# Mutating a nanobody against a Microbulbifer tetratricopeptide repeat protein

The target, a tetratricopeptide repeat protein from Microbulbifer: MRLSFAEFDQDPEKGWRPFYEKRCFGAAQELLSMYIERNPGVAKKNFMLNFHAGQMCAFTGDYEAAETYFRKSYSGRVSSWSNWDAFVDANIAFINSDISDLERAKSKIEQQVTITEGAYPNFPSHLYGKKINLDVVKAFMACIGKSYSIAYHDCRI

The starting nanobody, numbered sequentially: QVQLQESGGGLVQAGGSLRLSCAASGTTFREKVAGWYRQAPGKEREFVATINPVGLTEYADSVKGRFTISRDNAKNTVYLQMNSLKPEDTAVYYCAVYRPGIDGFEETKYYWGQGTQVTVSS

Backbone model:
Amino acid sequence: MRLSFAEFDQDPEKGWRPFYEKRCFGAAQELLSMYIERNPGVAKKNFMLNFHAGQMCAFTGDYEAAETYFRKSYSGRVSSWSNWDAFVDANIAFINSDISDLERAKSKIEQQVTITEGAYPNFPSHLYGKKINLDVVKAFMACIGKSYSIAYHDCRI
Amino acid sequence: QVQLQESGGGLVQAGGSLRLSCAASGTTFREKVAGWYRQAPGKEREFVATINPVGLTEYADSVKGRFTISRDNAKNTVYLQMNSLKPEDTAVYYCAVYRPGIDGFEETKYYWGQGTQVTVSS
């Protein structure tokens, strides 16, 4: 893989995202695994690569591999609008059907500020009125015990 | 491409009922969140109700207990049953369908209907 991080991970037409859109989760997972192995410096600097690799593993039902990747995606940082590590915890709790850990993660996500145009004018407008990632964590609560793919794709609102 | 056609609007007295329908074409309706939004003159469009592919629902506080959203995936149609209507429910009602993005910052593409007028007289 010779794509930059932005091209591989963030561009909707390059890297792994086209395979995800076609629901080819195994192919997307293989691409992410190969990119991370061949670009360890990029993966170390960009925790989202490990998170997305964890998600593709979870979509295929490989929860052991998913948890391994999720645990490499911790940022160690919190802002007023994003507790990323709490969101990682929620994903790990969901694939382990750990209701107690999921509730703890949800509580931390609920403490994030609501995104507003006045405070965050450069954020995408679809986030206005929302707390980042709360819709996913609510979906995990509502569909705990179902597959990660059902929770992530069908249980969000 | 994607087309949403609302129907069922009209004039009704306060306390009355209406049932709105929205038929979708050109999309995989059963895989999408479907919802209703409304816009009164001089106001911003506001959320009314949503229903996801597994049947979970959310309602605006102002309509809870009075409005019921439902869907029929075989007919690619979402419904809004509106009971105990009040003059403040007067608005153009829009249906929408969308699929949430994988990342929180990925823009969700909403598809909108043309709208149907609901007028509640006192």

All structures and binding effects here are predictions from modelled interfaces, not measurements.

## P53S, G101R and T108V

Q: With the starting nanobody as the reference, what do P53S, G101R and T108V do?

A: They are expected to hurt badly. In the reference, the binder's Pro53 (CDR2) rests on target Asp154, while in CDR3 Gly101's backbone hydrogen-bonds to target Arg156 and Thr108 has no steady partner. The mutant cannot be placed reliably, so the culprit is unclear.

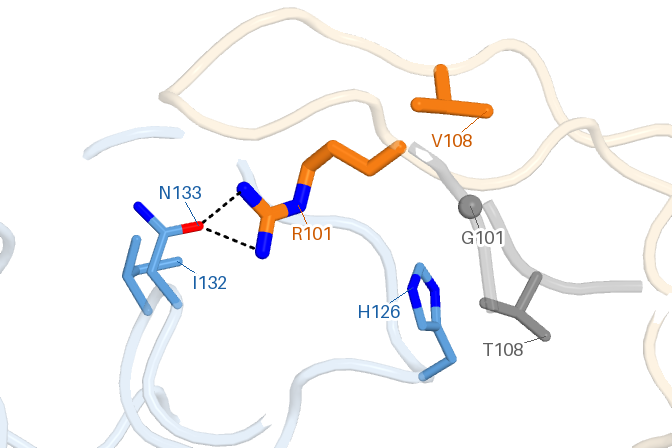
G101R and T108V with target His126, Ile132 and Asn133 (old side chains gray, new orange, target blue). These views use one predicted model apiece and draw its polar contacts as dashes; a bond that most other predictions lack is treated as absent in the text.

## N52R and L56Y

Q: What about N52R and L56Y in CDR2?

A: This pair is expected to hurt greatly. Binder Asn52 hydrogen-bonds to the backbone of target Cys155 and Arg156, whereas Leu56 only grazes the target. No dependable pose emerges; arginine may be too long to reproduce those bonds.

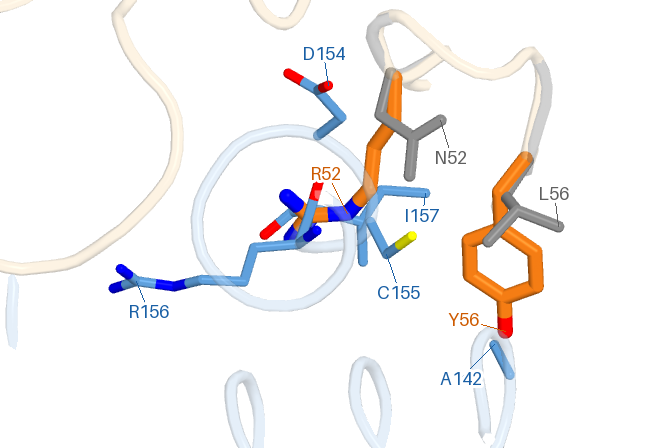
N52R and L56Y, overlaid on the reference pose, with target Cys155, Arg156 and Ile157.

## P100A

Q: How does P100A in CDR3 fare?

A: It is expected to hurt severely. Binder Pro100 lies against target Arg156, and with alanine the nanobody's placement becomes uncertain.

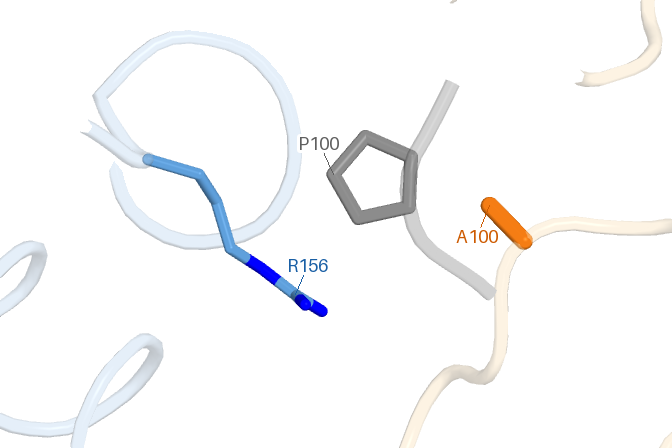
P100A with target Arg156.

## P100Q

Q: And P100Q at the same position?

A: Glutamine is also expected to hurt severely, with no trustworthy pose. Since neither a small nor a longer side chain substitutes, proline's ring probably shapes the loop against target Arg156.

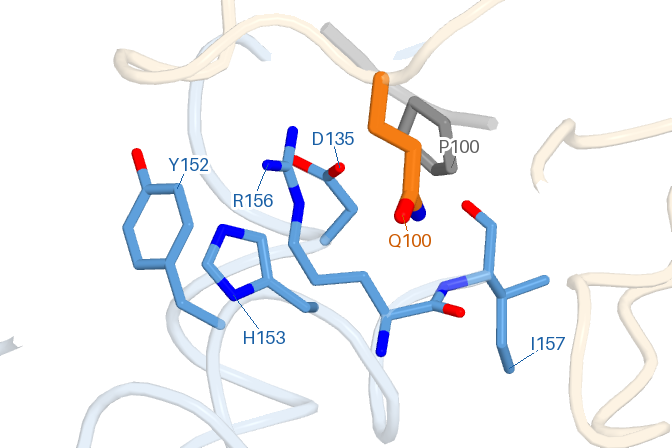
P100Q with target Tyr152, His153 and Arg156.

## E31R and E106I

Q: What follows from E31R in CDR1 and E106I in CDR3?

A: They are expected to help, and this design becomes the reference. Binder Glu31 had no lasting contact; Arg31 leans on target Arg23 despite their shared charge. Binder Glu106 formed a salt bridge with target Arg17 but sat near target Glu21; Ile106 instead hydrogen-bonds through its backbone to target His126. Relief of repulsion between the glutamates may contribute.

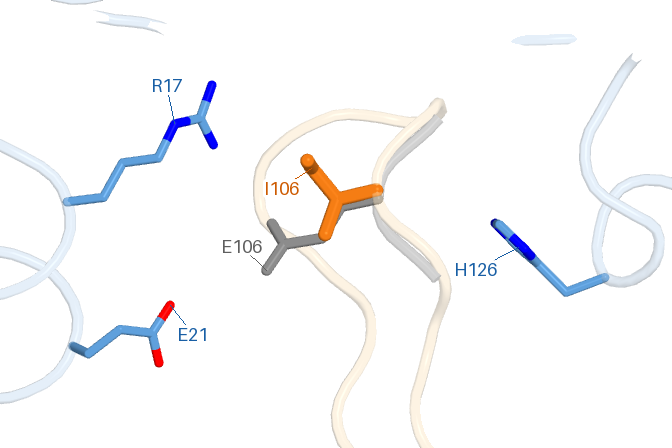
E106I with target Arg17, Glu21 and His126.

## R31Q

Q: What if R31Q makes that CDR1 position neutral?

A: The mutation is expected to hurt. Binder Arg31 packed against target Arg23, but glutamine only brushes target Arg23 and Asp154. That packing apparently outweighs the repulsion between arginines.

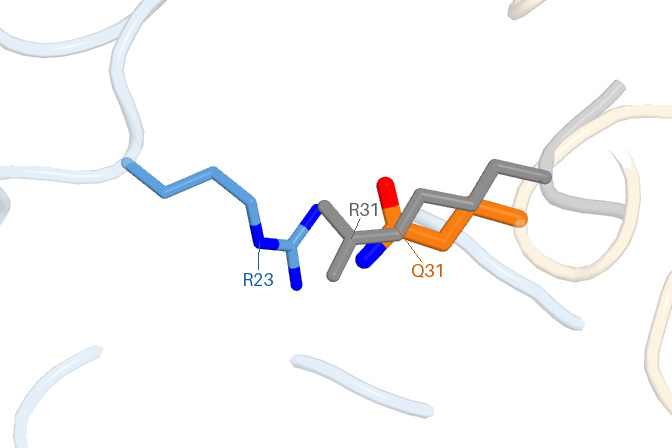
R31Q with target Arg23.

## Y98E and D103E

Q: How do Y98E and D103E in CDR3 fare?

A: They are expected to hurt heavily. Binder Tyr98 skims target Ile157, while Asp103 forms a salt bridge with target Arg17 and a hydrogen bond with target His52. The mutant has no reliable pose. Glutamate's extra length at 103 could be responsible, as could losing the tyrosine.

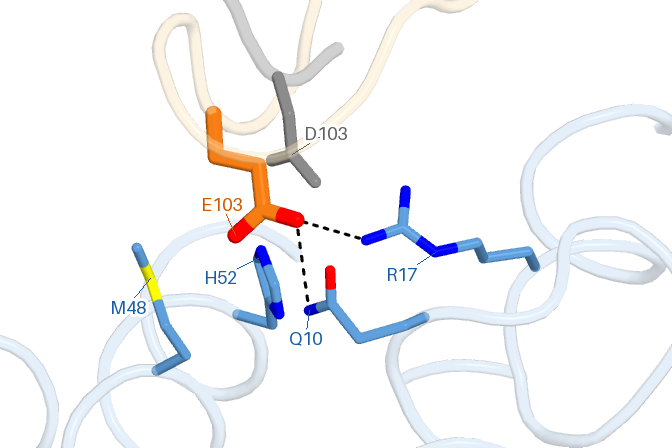
D103E with target Arg17 and His52.

## T50Q, L56V and T57I

Q: What do T50Q, L56V and T57I do in CDR2?

A: The trio is expected to hurt greatly. Binder position 50 still packs against target Ile157, and positions 56 and 57 still graze it, so the contacts leave the loss unexplained.

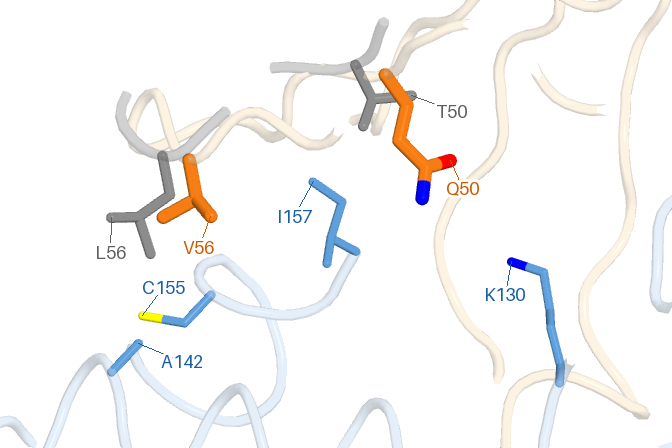
L56V and T50Q with target Ala142, Cys155 and Ile157.

## P53F and L56T

Q: What happens with P53F and L56T in CDR2?

A: They are expected to hurt. Binder Phe53 keeps proline's contact with target Asp154, and Thr56 meets target Ile157 more firmly than leucine did. Packing also grows elsewhere, but binder Arg30 approaches target Arg23. That repulsion, or lost proline rigidity, may offset the gains.

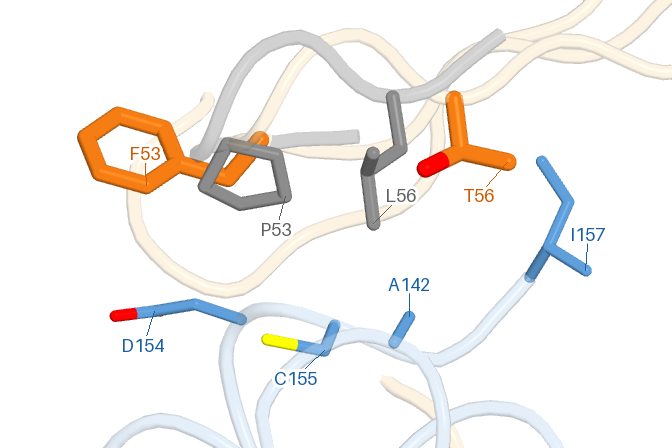
L56T and P53F with target Asp154 and Ile157.

## E58Y, R99V and F105Q

Q: What about E58Y in CDR2 with R99V and F105Q in CDR3?

A: This design is expected to hurt binding considerably. Binder position 58 stays against target Ile157, and 99 has no steady partner before or after. Binder Phe105 brushed target Pro124, His126 and Leu127; glutamine brushes only His126. Such small changes hardly explain the result.

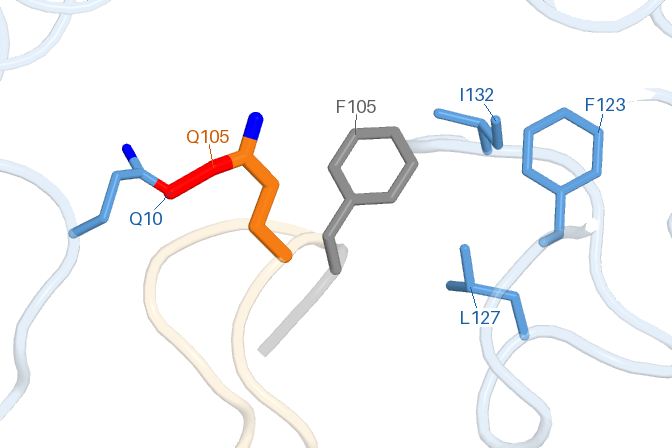
F105Q with target Phe123, Leu127 and Ile132.

## P53H and F105R

Q: How does pairing P53H with F105R turn out?

A: It is expected to hurt badly. Binder His53 adds a hydrogen bond to target Asp154, and Arg105 trades phenylalanine's light contacts for packing against target Trp81 and Phe123. However, the nanobody shifts: its Tyr37 reaches target His126, while its Asn52 and Val54 stop packing against target Cys155. The new contacts seemingly cannot compensate.

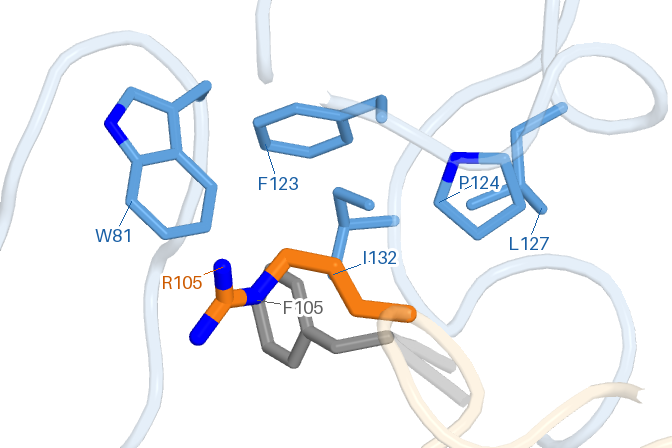
F105R with target Trp81 and Phe123.

## E107P

Q: What does E107P do in CDR3?

A: It is expected to make little difference, so the reference stays. Proline settles against target His126, which glutamate only grazed, but closer contact brings no predicted gain.

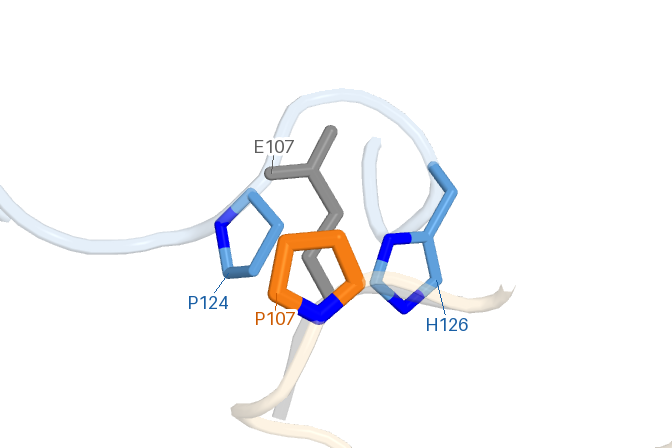
E107P with target Pro124 and His126.

## R99Y and I102N

Q: What comes of R99Y and I102N in CDR3?

A: They are expected to hurt severely. Binder Arg99 lacks a steady partner here, but Ile102 nestles among target Trp16, Tyr20 and Gln55, its backbone hydrogen-bonding to target Tyr152. The mutant's placement is uncertain; polar asparagine plausibly suits this largely aromatic pocket poorly.

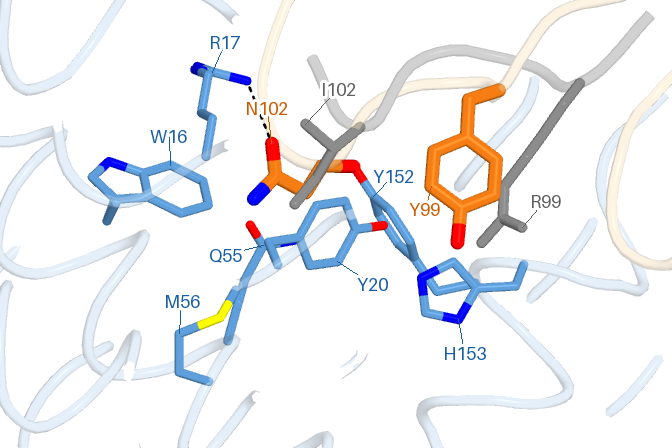
I102N and R99Y with target Trp16, Tyr20, Gln55 and Tyr152.

## L56G, E58K and G101P

Q: How do L56G and E58K in CDR2 combine with G101P in CDR3?

A: Together they are expected to help, giving a new reference. Binder Gly56 retains only a light touch on target Ile157, Lys58 packs there as glutamate did, and Pro101 preserves the backbone hydrogen bond to target Arg156. Binder Asn52 and Phe105 gain packing against target Asp154 and Leu127, respectively. Proline may steady CDR3, though its effect is not isolated.

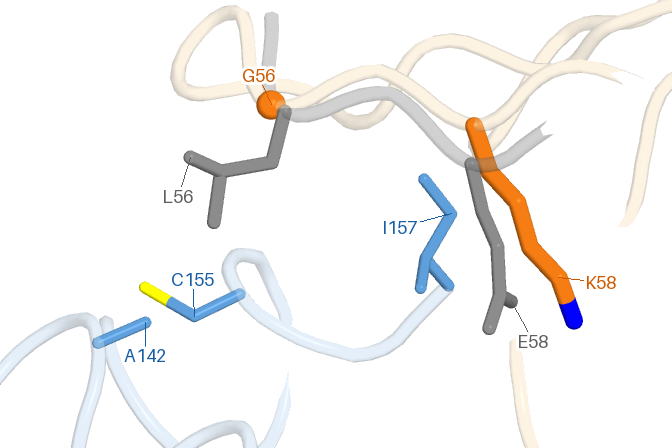
L56G and E58K with target Ala142, Cys155 and Ile157.

## G104P

Q: What is the effect of G104P in CDR3?

A: It is expected to help and joins the reference. Proline keeps glycine's backbone hydrogen bond to target His126 and adds packing against target Ile132. Binder Asp103 regains its hydrogen bond to target His52, and Phe105 settles on target Pro124. The ring probably supplies both nonpolar surface and stiffness.

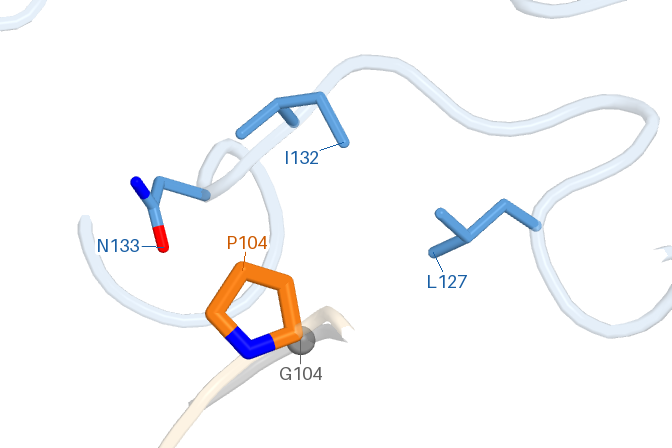
G104P with target Leu127, Ile132 and Asn133.

## V33W and P53H

Q: What about V33W in CDR1 with P53H in CDR2?

A: These are expected to hurt greatly. Binder Val33 skims target Arg156 and Pro53 rests on target Asp154, but the mutant finds no convincing pose. Tryptophan may crowd the interface, and every design replacing Pro53 has fared worse, though never with that mutation alone.

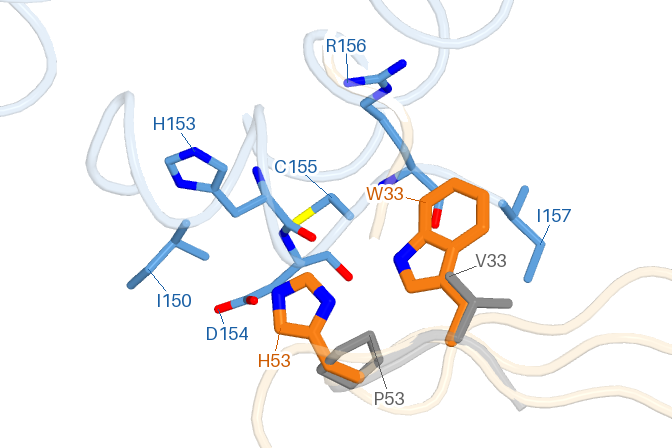
P53H and V33W, overlaid on the reference pose, with target Asp154 and Arg156.

## N52G and E107R

Q: What do N52G and E107R bring?

A: The combination is expected to hurt heavily. Binder Asn52 hydrogen-bonded to the backbone of target Asp154, Cys155 and Arg156; glycine merely brushes target Arg156 and Ile157. Binder position 107 exchanges packing against target His126 for a hydrogen bond to target Ser125. Losing asparagine's bonds is the likelier cause.

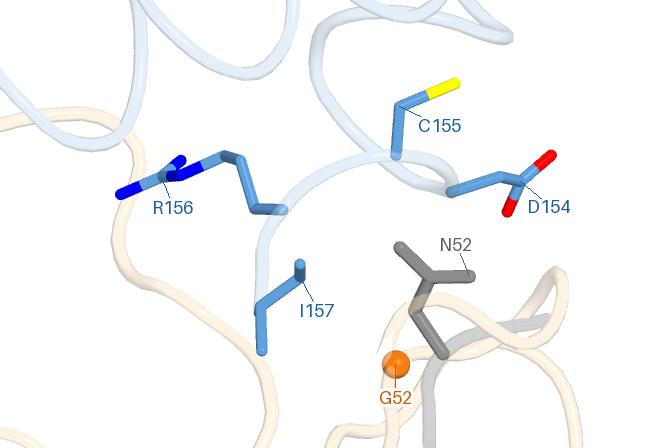
N52G with target Asp154, Cys155, Arg156 and Ile157.

## N52V and I102M

Q: How do N52V and I102M fare?

A: They are expected to hurt badly. Binder Met102 keeps isoleucine's contacts and adds target Met56. Binder Val52 still packs against target Cys155 and Ile157 but lacks asparagine's hydrogen bonds. This again suggests that the amide matters, although methionine may carry its own cost.

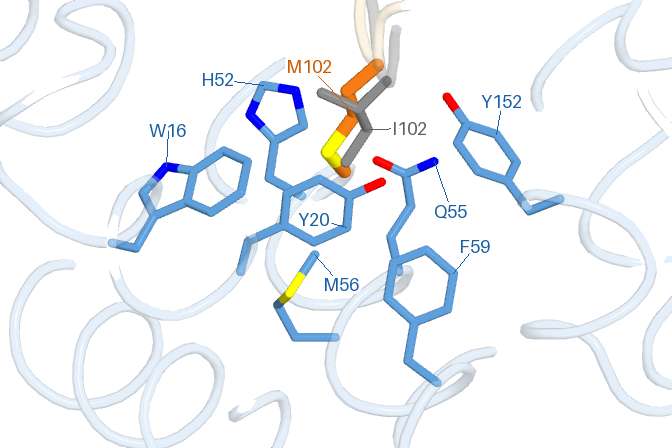
I102M with target Trp16, Tyr20, Met56 and Tyr152.

## What this target wants from a binder

The best design carries E31R, L56G, E58K, G101P, G104P and E106I. Together they are expected to help greatly relative to the start, and the interface is modelled with confidence.

Its sequence: QVQLQESGGGLVQAGGSLRLSCAASGTTFRRKVAGWYRQAPGKEREFVATINPVGGTKYADSVKGRFTISRDNAKNTVYLQMNSLKPEDTAVYYCAVYRPPIDPFIETKYYWGQGTQVTVSS

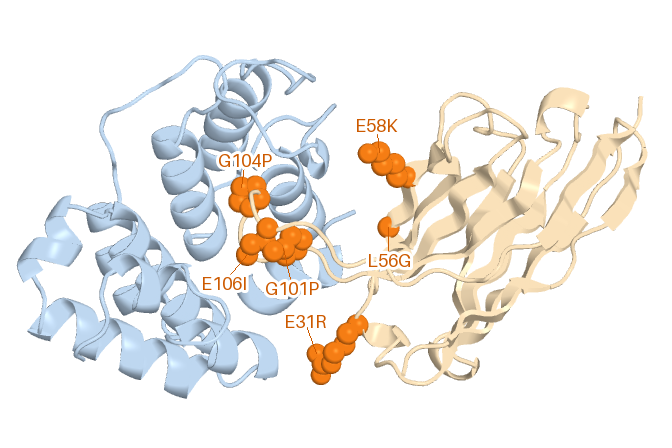
The final complex, with the target pale blue, the binder pale orange and mutated side chains as orange spheres.

In CDR2, the predictions favor Asn52, whose compact amide hydrogen-bonds to the target's backbone from Asp154 to Arg156. The binder's Thr50, Pro53, Val54 and Lys58 pack around the same tail.

In CDR3, they favor hydrophobic Ile102 against target Trp16, Tyr20 and Tyr152, short acidic Asp103 facing target Arg17 and His52, and aromatic Phe105 on target Trp81, Phe123, Pro124 and Leu127. Prolines at binder positions 100, 101 and 104 probably hold this loop in shape. Nearby, the binder's Arg99 pairs with target Glu21 in the final model, and its Arg31 lies against target Arg23.

The predictions argue against replacing binder Pro100 and, less directly because those mutations came in groups, against removing the amide at 52, replacing Pro53 or making 102 or 105 polar. Extra contacts alone do not ensure better predicted binding, especially when they come at the cost of the grip on the target's tail.